Interviewer: The surface this nanobody covers is a patch of helices and neighbouring loops on a LytR/AlgR family response regulator transcription factor from Lysinibacillus.

The target sequence, possibly a single domain, is: MFFILIRTILLDDEPLALISMEKHLQKFDRFEVIKTFTSVKDLLKEGPSLDFQVAFLDIEMKSMNGLDIAVLLKSWNESIYIVLLQPTETVLFKPLNYIQ

The starting binder is: EVQLVESGGGVVQPGGSLRLSCAASGFISSIGGMYWYRQAAGIERELIAAIYLNGRTNYVDSVKGRFTISRDNSENTMYLQMNSLRAEDTGLYYCARVDFRLDDSTDRLEHYLSWGQGTLVTVSS

Modelled complex:
């Protein structure tokens, strides 16, 4: 039986965090990590051409950049599911609510 | 700094049509989404239409089929075509847009929400 894989991107400015995040996702059969990013510059350059459904942003609590990235991704495709990962919480963004 | 100027509001009879425009000027880094909001007297401003960078659109149910959002990317102008207008469509119509700036040295992304001052639409017999 052939399952539809969830095309996924990961963003974190620390490469070791991306490795850990990708290893964690490998425990689940449903995710296909198609690209990882360590910089927003590369995300802006390559991201608009990528076909993906989920973005994982493992962003430390001291950074405001995760919210701005979430707004950016939603401006490309409102249907993208965005996961902000911190040690103690996961935050989901609705398409239009965070603009207000 | 982005500046937004709405135009095209006015007085129209029920069943009539208006076309609103929103022209953007000033410093523009990267364009995100563009939006129309309306505010009736005594009510909170509500989002009624959105157009996203990928060209997809979204509408609240009360305007679906009657209103069409569009944009001209070459002129940084957004439009709202309003057909089959009703009395409940009366209000101030605001355009809004989100823009982005990336600081290359820090890789910090910032977003900026800009609002126009509004254009009045009155639907009355």
């Amino acid at each position: 039986m052939f399952f539809i894989l969830i095309r996924t991107i990961l963003l974190d400015d620390e490469p070791l965090a991306l490795i850990s995040m990708e290893k964690h996702l490998q425990k689940f059969d449903r995710f296909e990590v198609i690209k990882t990013f360590t910089s927003v510059k590369d995300l802006l350059k390559e991201g608009p051409s990528l076909d993906f459904q989920v973005a994982f942003l493992d962003i430390e609590m001291k950074s405001m950049n995760g919210l701005d990235i979430a707004v950016l991704l939603k401006s490309w495709n409102e249907s993208i599911y965005i996961v902000l990962l911190q040690p103690t919480e996961t935050v989901l963004f609705k398409p239009l609510n965070y603009i207000q | 700094e982005v500046q937004l100027v709405e135009s095209g509001g006015g007085v129209v009879q029920p069943g009539g049509s208006l076309r609103l425009s929103c022209a953007a000027s000033g410093f523009i880094s990267s364009i995100g989404g563009m939006y129309w909001y309306r505010q009736a007297a005594g009510i909170e401003r509500e989002l009624i239409a959105a157009i996203y960078l990928n060209g997809r659109t979204n509408y609240v149910d009360s305007v679906k089929g009657r209103f069409t959002i569009s944009r001209d990317n070459s002129e940084n102008t957004m439009y709202l075509q309003m057909n089959s207008l009703r009395a409940e469509d009366t209000g101030l119509y605001y355009c809004a847009r989100v823009d982005f700036r990336l600081d290359d040295s820090t890789d910090r992304l910032e977003h900026y929400l800009s609002w126009g001052q509004g254009t009045l639409v009155t639907v009355s017999s």

How do they meet?

Designer: Mainly through the binder's CDR2 and CDR3 loops, with CDR3 covering hydrophobic target residues such as Val40, Val71 and Leu72. All structures and outcomes here are computed, with no measurement behind them. Numbering runs sequentially along each chain, not by an antibody scheme. Each variant is compared with the parent, the best design so far.

Interviewer: Could Leu102 to Trp, in CDR3, cost the binder some of its grip?

Designer: Yes, the predicted grip loosens. Leu102 rests against the target's Val40, Lys41 and Leu44. The tryptophan variant cannot be placed reliably, but its double ring may be too bulky for that helical surface. Leucine stays.

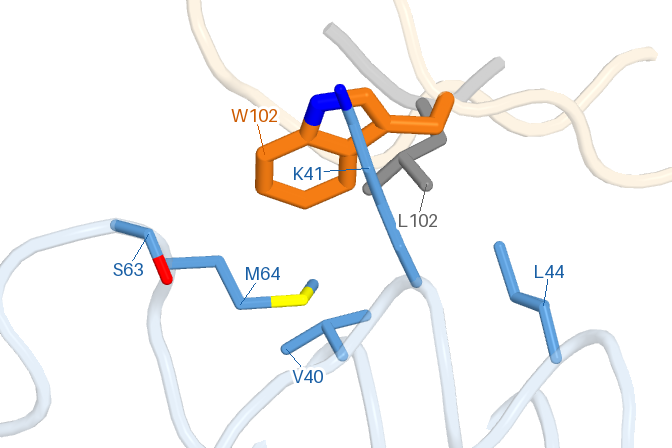
Leu102 to Trp, with the old side chain gray, the new one orange, and target residues including Val40, Lys41 and Leu44 blue. Dashes in these pictures mark polar contacts in a single prediction; the text counts only contacts that most of the models share.

Interviewer: Is Leu102 to Asp a gain or a loss for binding, in your view?

Designer: A predicted loss, again with an uncertain pose. Aspartate could in principle pair with the target's Lys41, but it brings charge beside two hydrophobic residues. Together, the two variants suggest a need for a medium-sized nonpolar side chain.

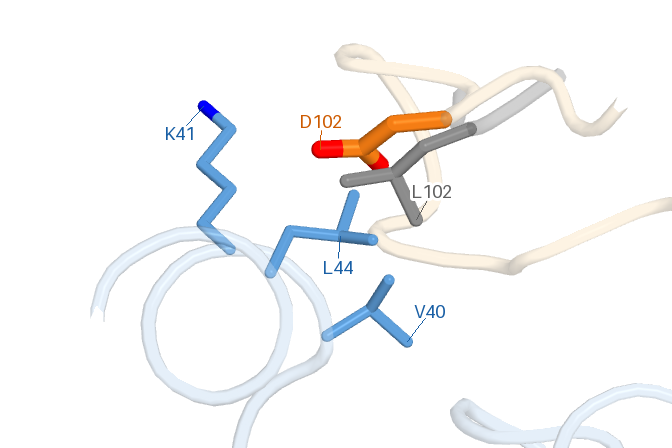
Leu102 to Asp, with target Val40, Lys41 and Leu44.

Interviewer: Summarise what Asn54 to Phe, in CDR2, does to binding.

Designer: Greatly reduced binding is predicted. Asn54 hydrogen-bonds to the backbone of the target's Trp76. No dependable pose emerges with phenylalanine, plausibly because its ring adds bulk and cannot make that bond.

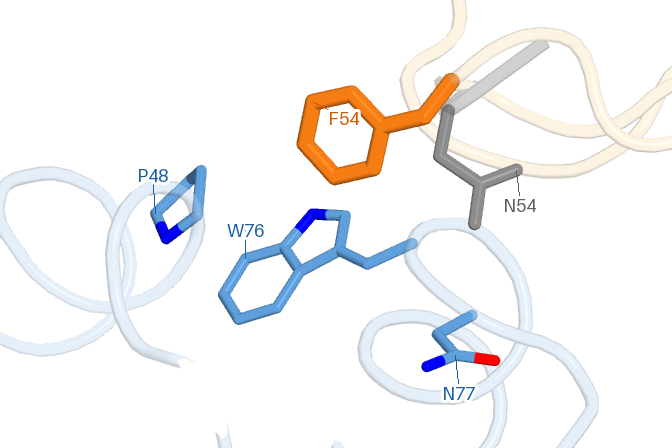
Asn54 to Phe laid onto the parent's pose, with target Pro48, Trp76 and Asn77.

Interviewer: Could Tyr52 to Lys, also in CDR2, weaken the hold?

Designer: Yes, the modelled hold weakens. Tyr52 lies against the target's Ser75 and Glu78 and hydrogen-bonds to the latter. Lysine leaves the pose unresolved, so I can only infer that a charge complementary to the glutamate does not replace the ring.

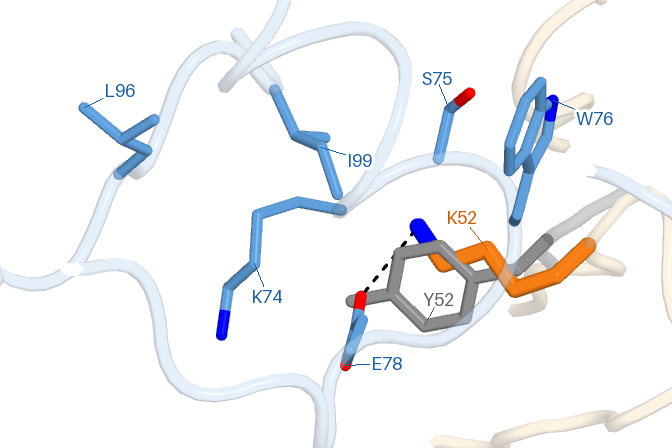
Tyr52 to Lys, with target residues including Ser75 and Glu78.

Interviewer: Is Gly33 to Asn, in CDR1, a gain or a loss?

Designer: Seemingly a loss, as computed. Gly33 only grazes the target's Ser75. Asparagine may be too large or too polar for the gap, though its contacts cannot be assigned.

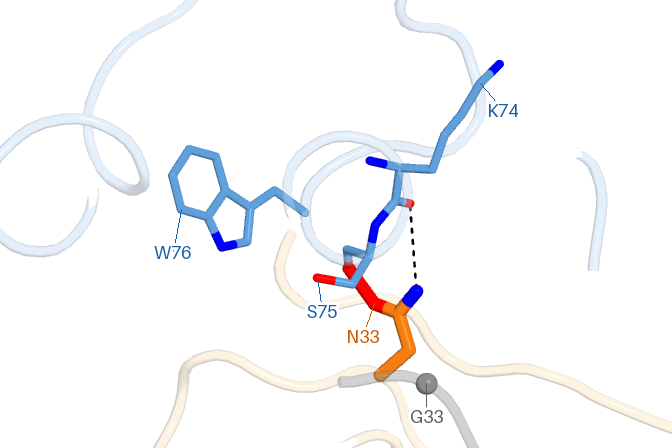
Gly33 to Asn, with target Lys74, Ser75 and Trp76.

Interviewer: Sum up the effect of Asp104 to Pro, in CDR3.

Designer: Reduced predicted binding. Asp104 hardly meets the target's Lys41, and the variant has no trustworthy pose, so contacts explain little. Proline may distort the loop, or the negative charge near that lysine may matter.

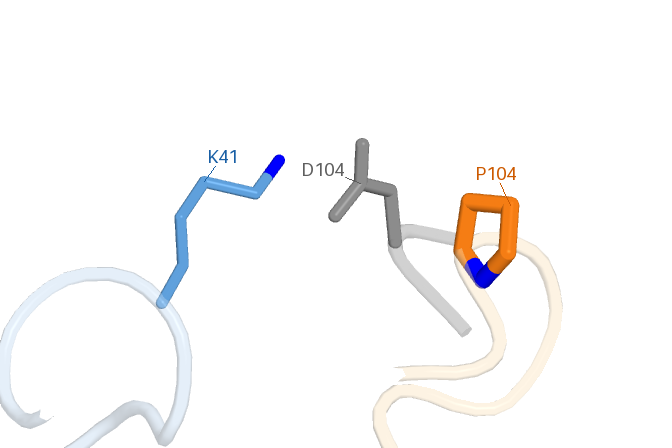
Asp104 to Pro, with target Lys41.

Interviewer: Could Leu109 to Pro, further along CDR3, loosen the grip?

Designer: Yes, it is expected to loosen. Leu109 nestles among the target's Val40, Asp68, Ile69 and Leu72. The variant's placement is uncertain, but proline has less reach and constrains the backbone, so it probably fills that space poorly.

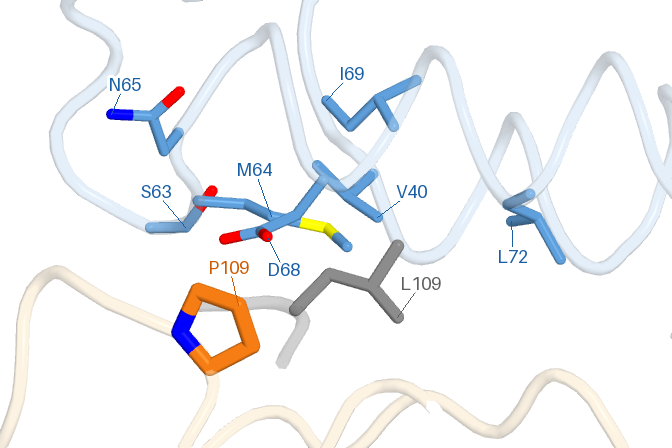
Leu109 to Pro, with target residues including Val40, Asp68, Ile69 and Leu72.

Interviewer: Would you call Asp107 to Arg, in the same loop, a gain or a loss?

Designer: A large predicted loss. Asp107 touches the target's Ser39 and Val40 and hydrogen-bonds to the backbone of Val40 and Lys41. Exposed backbone NH groups at the start of a helix suit a carboxylate. Arginine yields no convincing pose, presumably because it is long, positive and unable to accept those bonds. The starting design remains the parent.

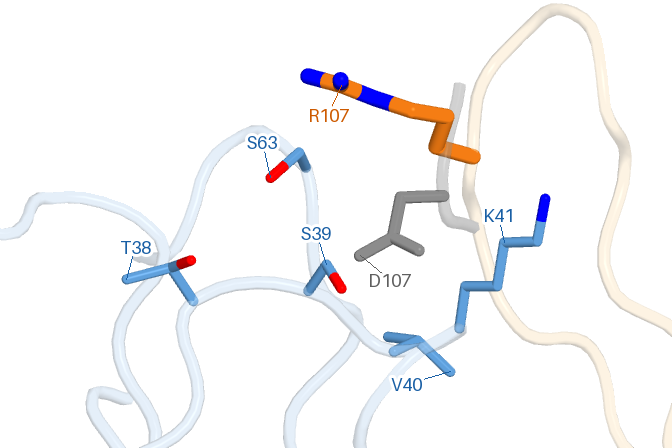
Asp107 to Arg, with target residues including Ser39, Val40 and Lys41.

Interviewer: Summarise the consequence of Asn54 to Gln.

Designer: Enhanced binding, by prediction. The hydrogen bond moves from the backbone of the target's Trp76 to that of Pro48. Unlike phenylalanine, glutamine keeps the amide, and its extra methylene apparently reaches a better partner. This variant becomes the parent.

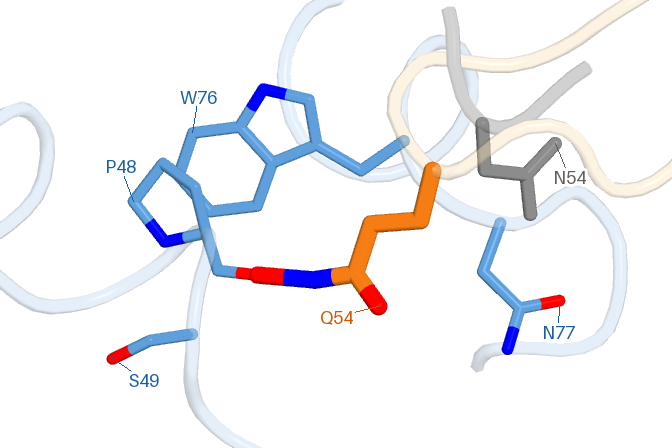
Asn54 to Gln, with target residues including Pro48 and Trp76.

Interviewer: Could His111 to Arg, in CDR3, cost some grip?

Designer: Yes, the computed grip loosens. His111 hydrogen-bonds to the target's Asp68 through both backbone and side chain, and leans on Val71. Arginine keeps only the Val71 contact, suggesting that fit matters more than charge. The binder's Leu53 gains a backbone bond to target Trp76, but its Phe100 loses contact with target Ser75, and its Asp107 loses the contact with target Ser39 and the bond to Val40. Histidine stays.

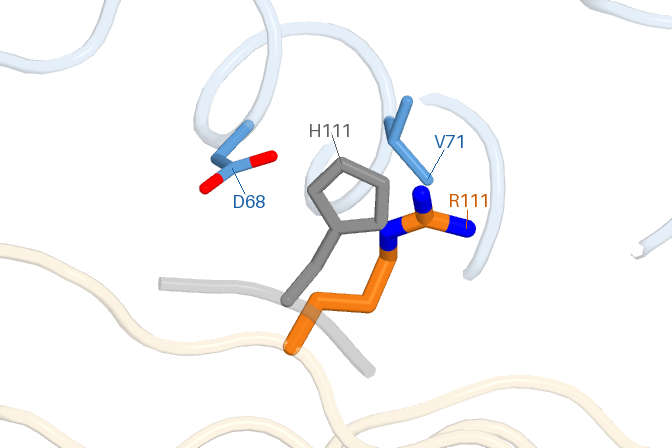
His111 to Arg, with target Asp68 and Val71.

Interviewer: Is Gly33 to Ala a gain or a loss?

Designer: Seemingly a gain, as modelled. Alanine settles against the target's Ser75, and the binder's framework Tyr37 gains a hydrogen bond to the backbone of target Ile99. A methyl group appears to fill a gap that does not suit asparagine. The parent now carries Ala33 and Gln54.

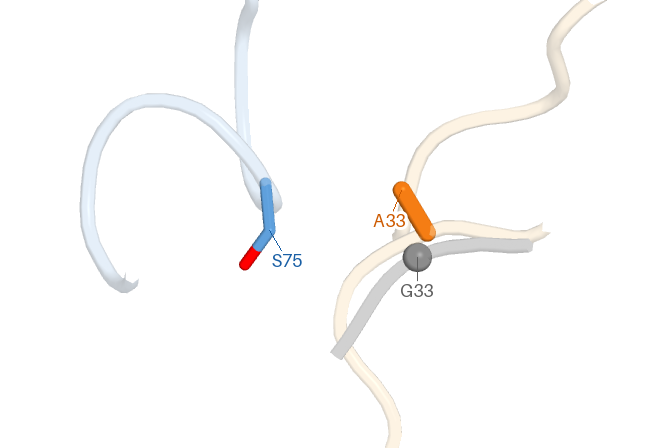
Gly33 to Ala, with target Ser75.

Interviewer: Sum up Leu109 to Thr.

Designer: Sharply reduced predicted binding. In this parent, Leu109 contacts the target's Val40, Asp68, Ile69 and Leu72, and its backbone bonds to Asn65. Threonine retains only Val40, while the binder's Tyr35 and Tyr37 lose their contacts with target Ile99. As with proline, a shorter side chain seems unable to span the site. Leucine stays.

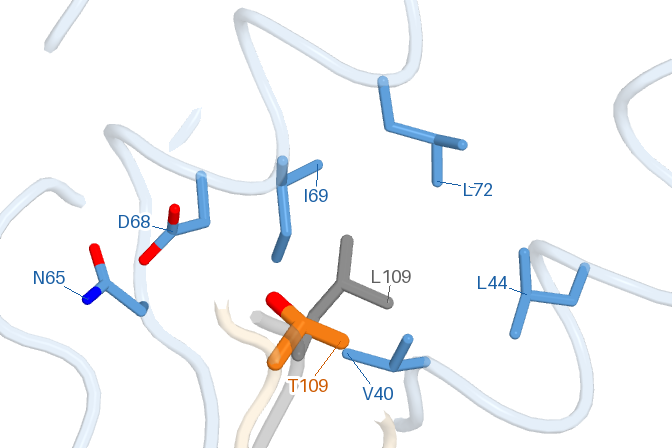
Leu109 to Thr, with target residues including Val40, Asn65, Asp68, Ile69 and Leu72.

Interviewer: Could Ser30 to Tyr, in CDR1, weaken the hold?

Designer: No, the predicted hold tightens. Serine makes no consistent contact, whereas tyrosine reaches the target's Leu44, probably covering exposed hydrophobic surface with its ring. Tyr30 joins the parent.

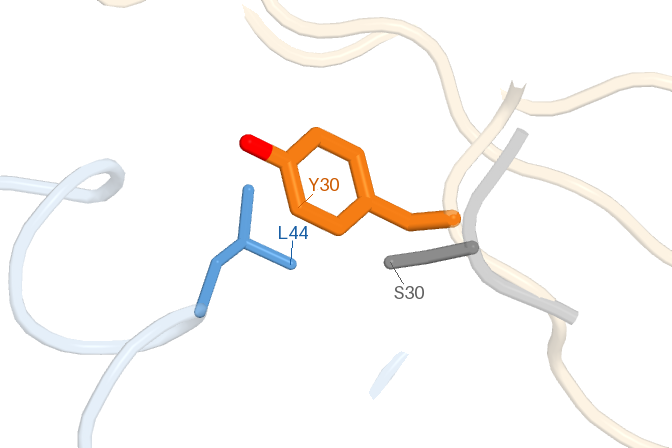
Ser30 to Tyr, with target Leu44.

Interviewer: On this parent, is Tyr52 to Lys a gain or a loss?

Designer: A large computed loss. Tyr52 still lies against the target's Ser75 and Glu78, now without the hydrogen bond, and lysine again gives no reliable pose. That points to the ring's packing as the important contribution. Tyrosine stays.

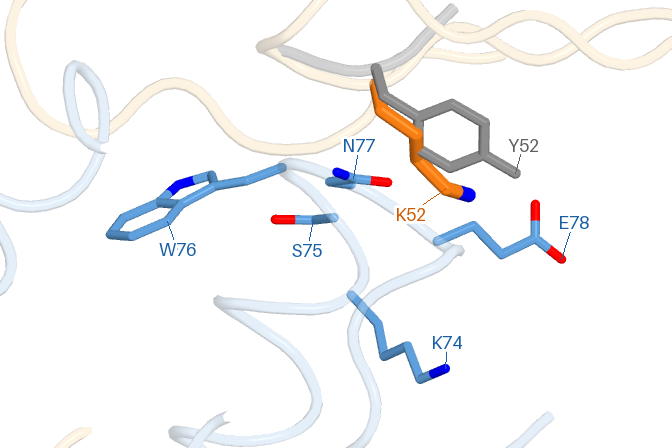
Tyr52 to Lys, with target residues including Ser75, Trp76 and Glu78.

Interviewer: Summarise the effect of the reverse mutation, Gln54 to Asn.

Designer: Reduced binding is expected. Here Gln54 hydrogen-bonds to the backbones of the target's Pro48 and Leu50. Asparagine keeps the packing and backbone bond with target Trp76 and adds contact with Asn77, but misses Pro48 and Leu50, apparently for lack of reach. The binder's Arg56 also loses its bond to target Ser79. Glutamine stays.

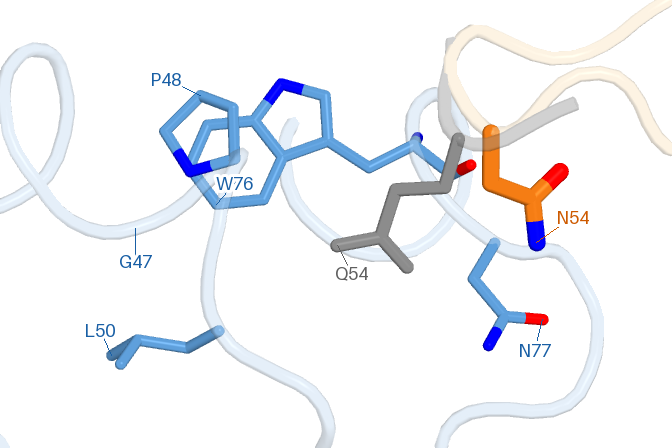
Gln54 to Asn, with target residues including Pro48, Leu50, Trp76 and Asn77.

Interviewer: Could Asn58 to Gln, in CDR2, cost the binder some grip?

Designer: No, the predicted grip stays about as before. A hydrogen bond to the target's Glu78 gives way to packing against the same residue, seemingly an even trade. The parent keeps Asn58.

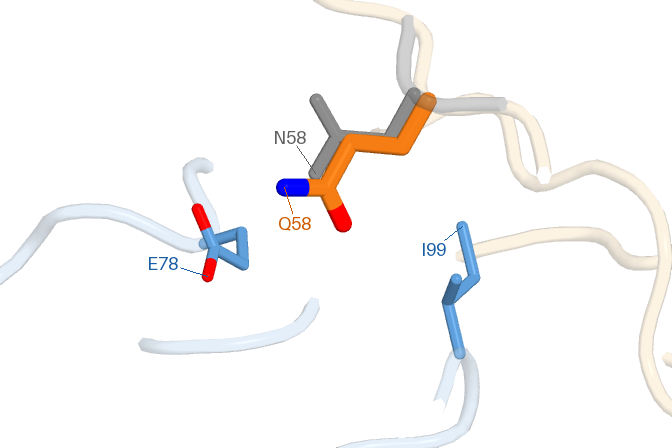
Asn58 to Gln, with target Glu78 and Ile99.

Interviewer: Which design ranks highest overall?

Designer: The one combining Ser30 to Tyr, Gly33 to Ala and Asn54 to Gln. It is predicted to bind far better than the start, and its interface is modelled with confidence.

Its sequence is: EVQLVESGGGVVQPGGSLRLSCAASGFISYIGAMYWYRQAAGIERELIAAIYLQGRTNYVDSVKGRFTISRDNSENTMYLQMNSLRAEDTGLYYCARVDFRLDDSTDRLEHYLSWGQGTLVTVSS

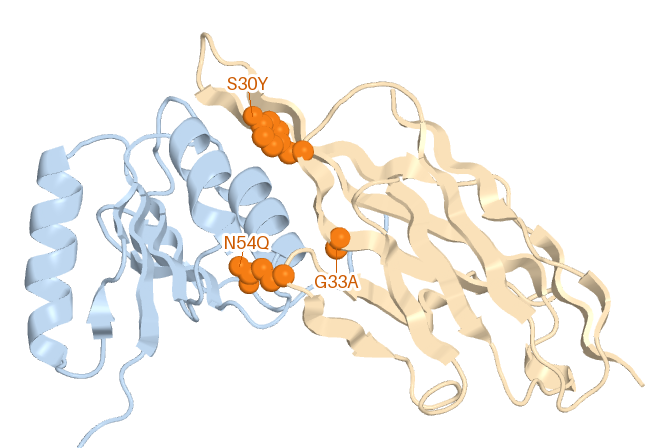
The whole final complex, with the target pale blue, the binder pale orange, and the side chains of Tyr30, Ala33 and Gln54 as orange spheres.

Interviewer: What does this target want from a binder?

Designer: The predictions favor a hydrophobic CDR3 face held by well-placed hydrogen bonds. The binder's Leu102 and Leu109, with the unvaried Phe100, cover the target's Val40, Leu44, Val71 and Leu72. Binder Asp107 meets the backbone at the start of a target helix, and binder His111 bonds to target Asp68.

In the other loops, they favor aromatic rings at binder positions 30 and 52, a small methyl group at 33, and an amide at 54 long enough to reach the target's backbone at Pro48 and Leu50. Position 58 accepts either asparagine or glutamine.

They argue against great bulk or negative charge at 102, shorter side chains at 109, proline at 104, asparagine at 33 and phenylalanine at 54. They also disfavor lysine at 52 and arginine at 107 or 111, even where an acidic target residue lies close by.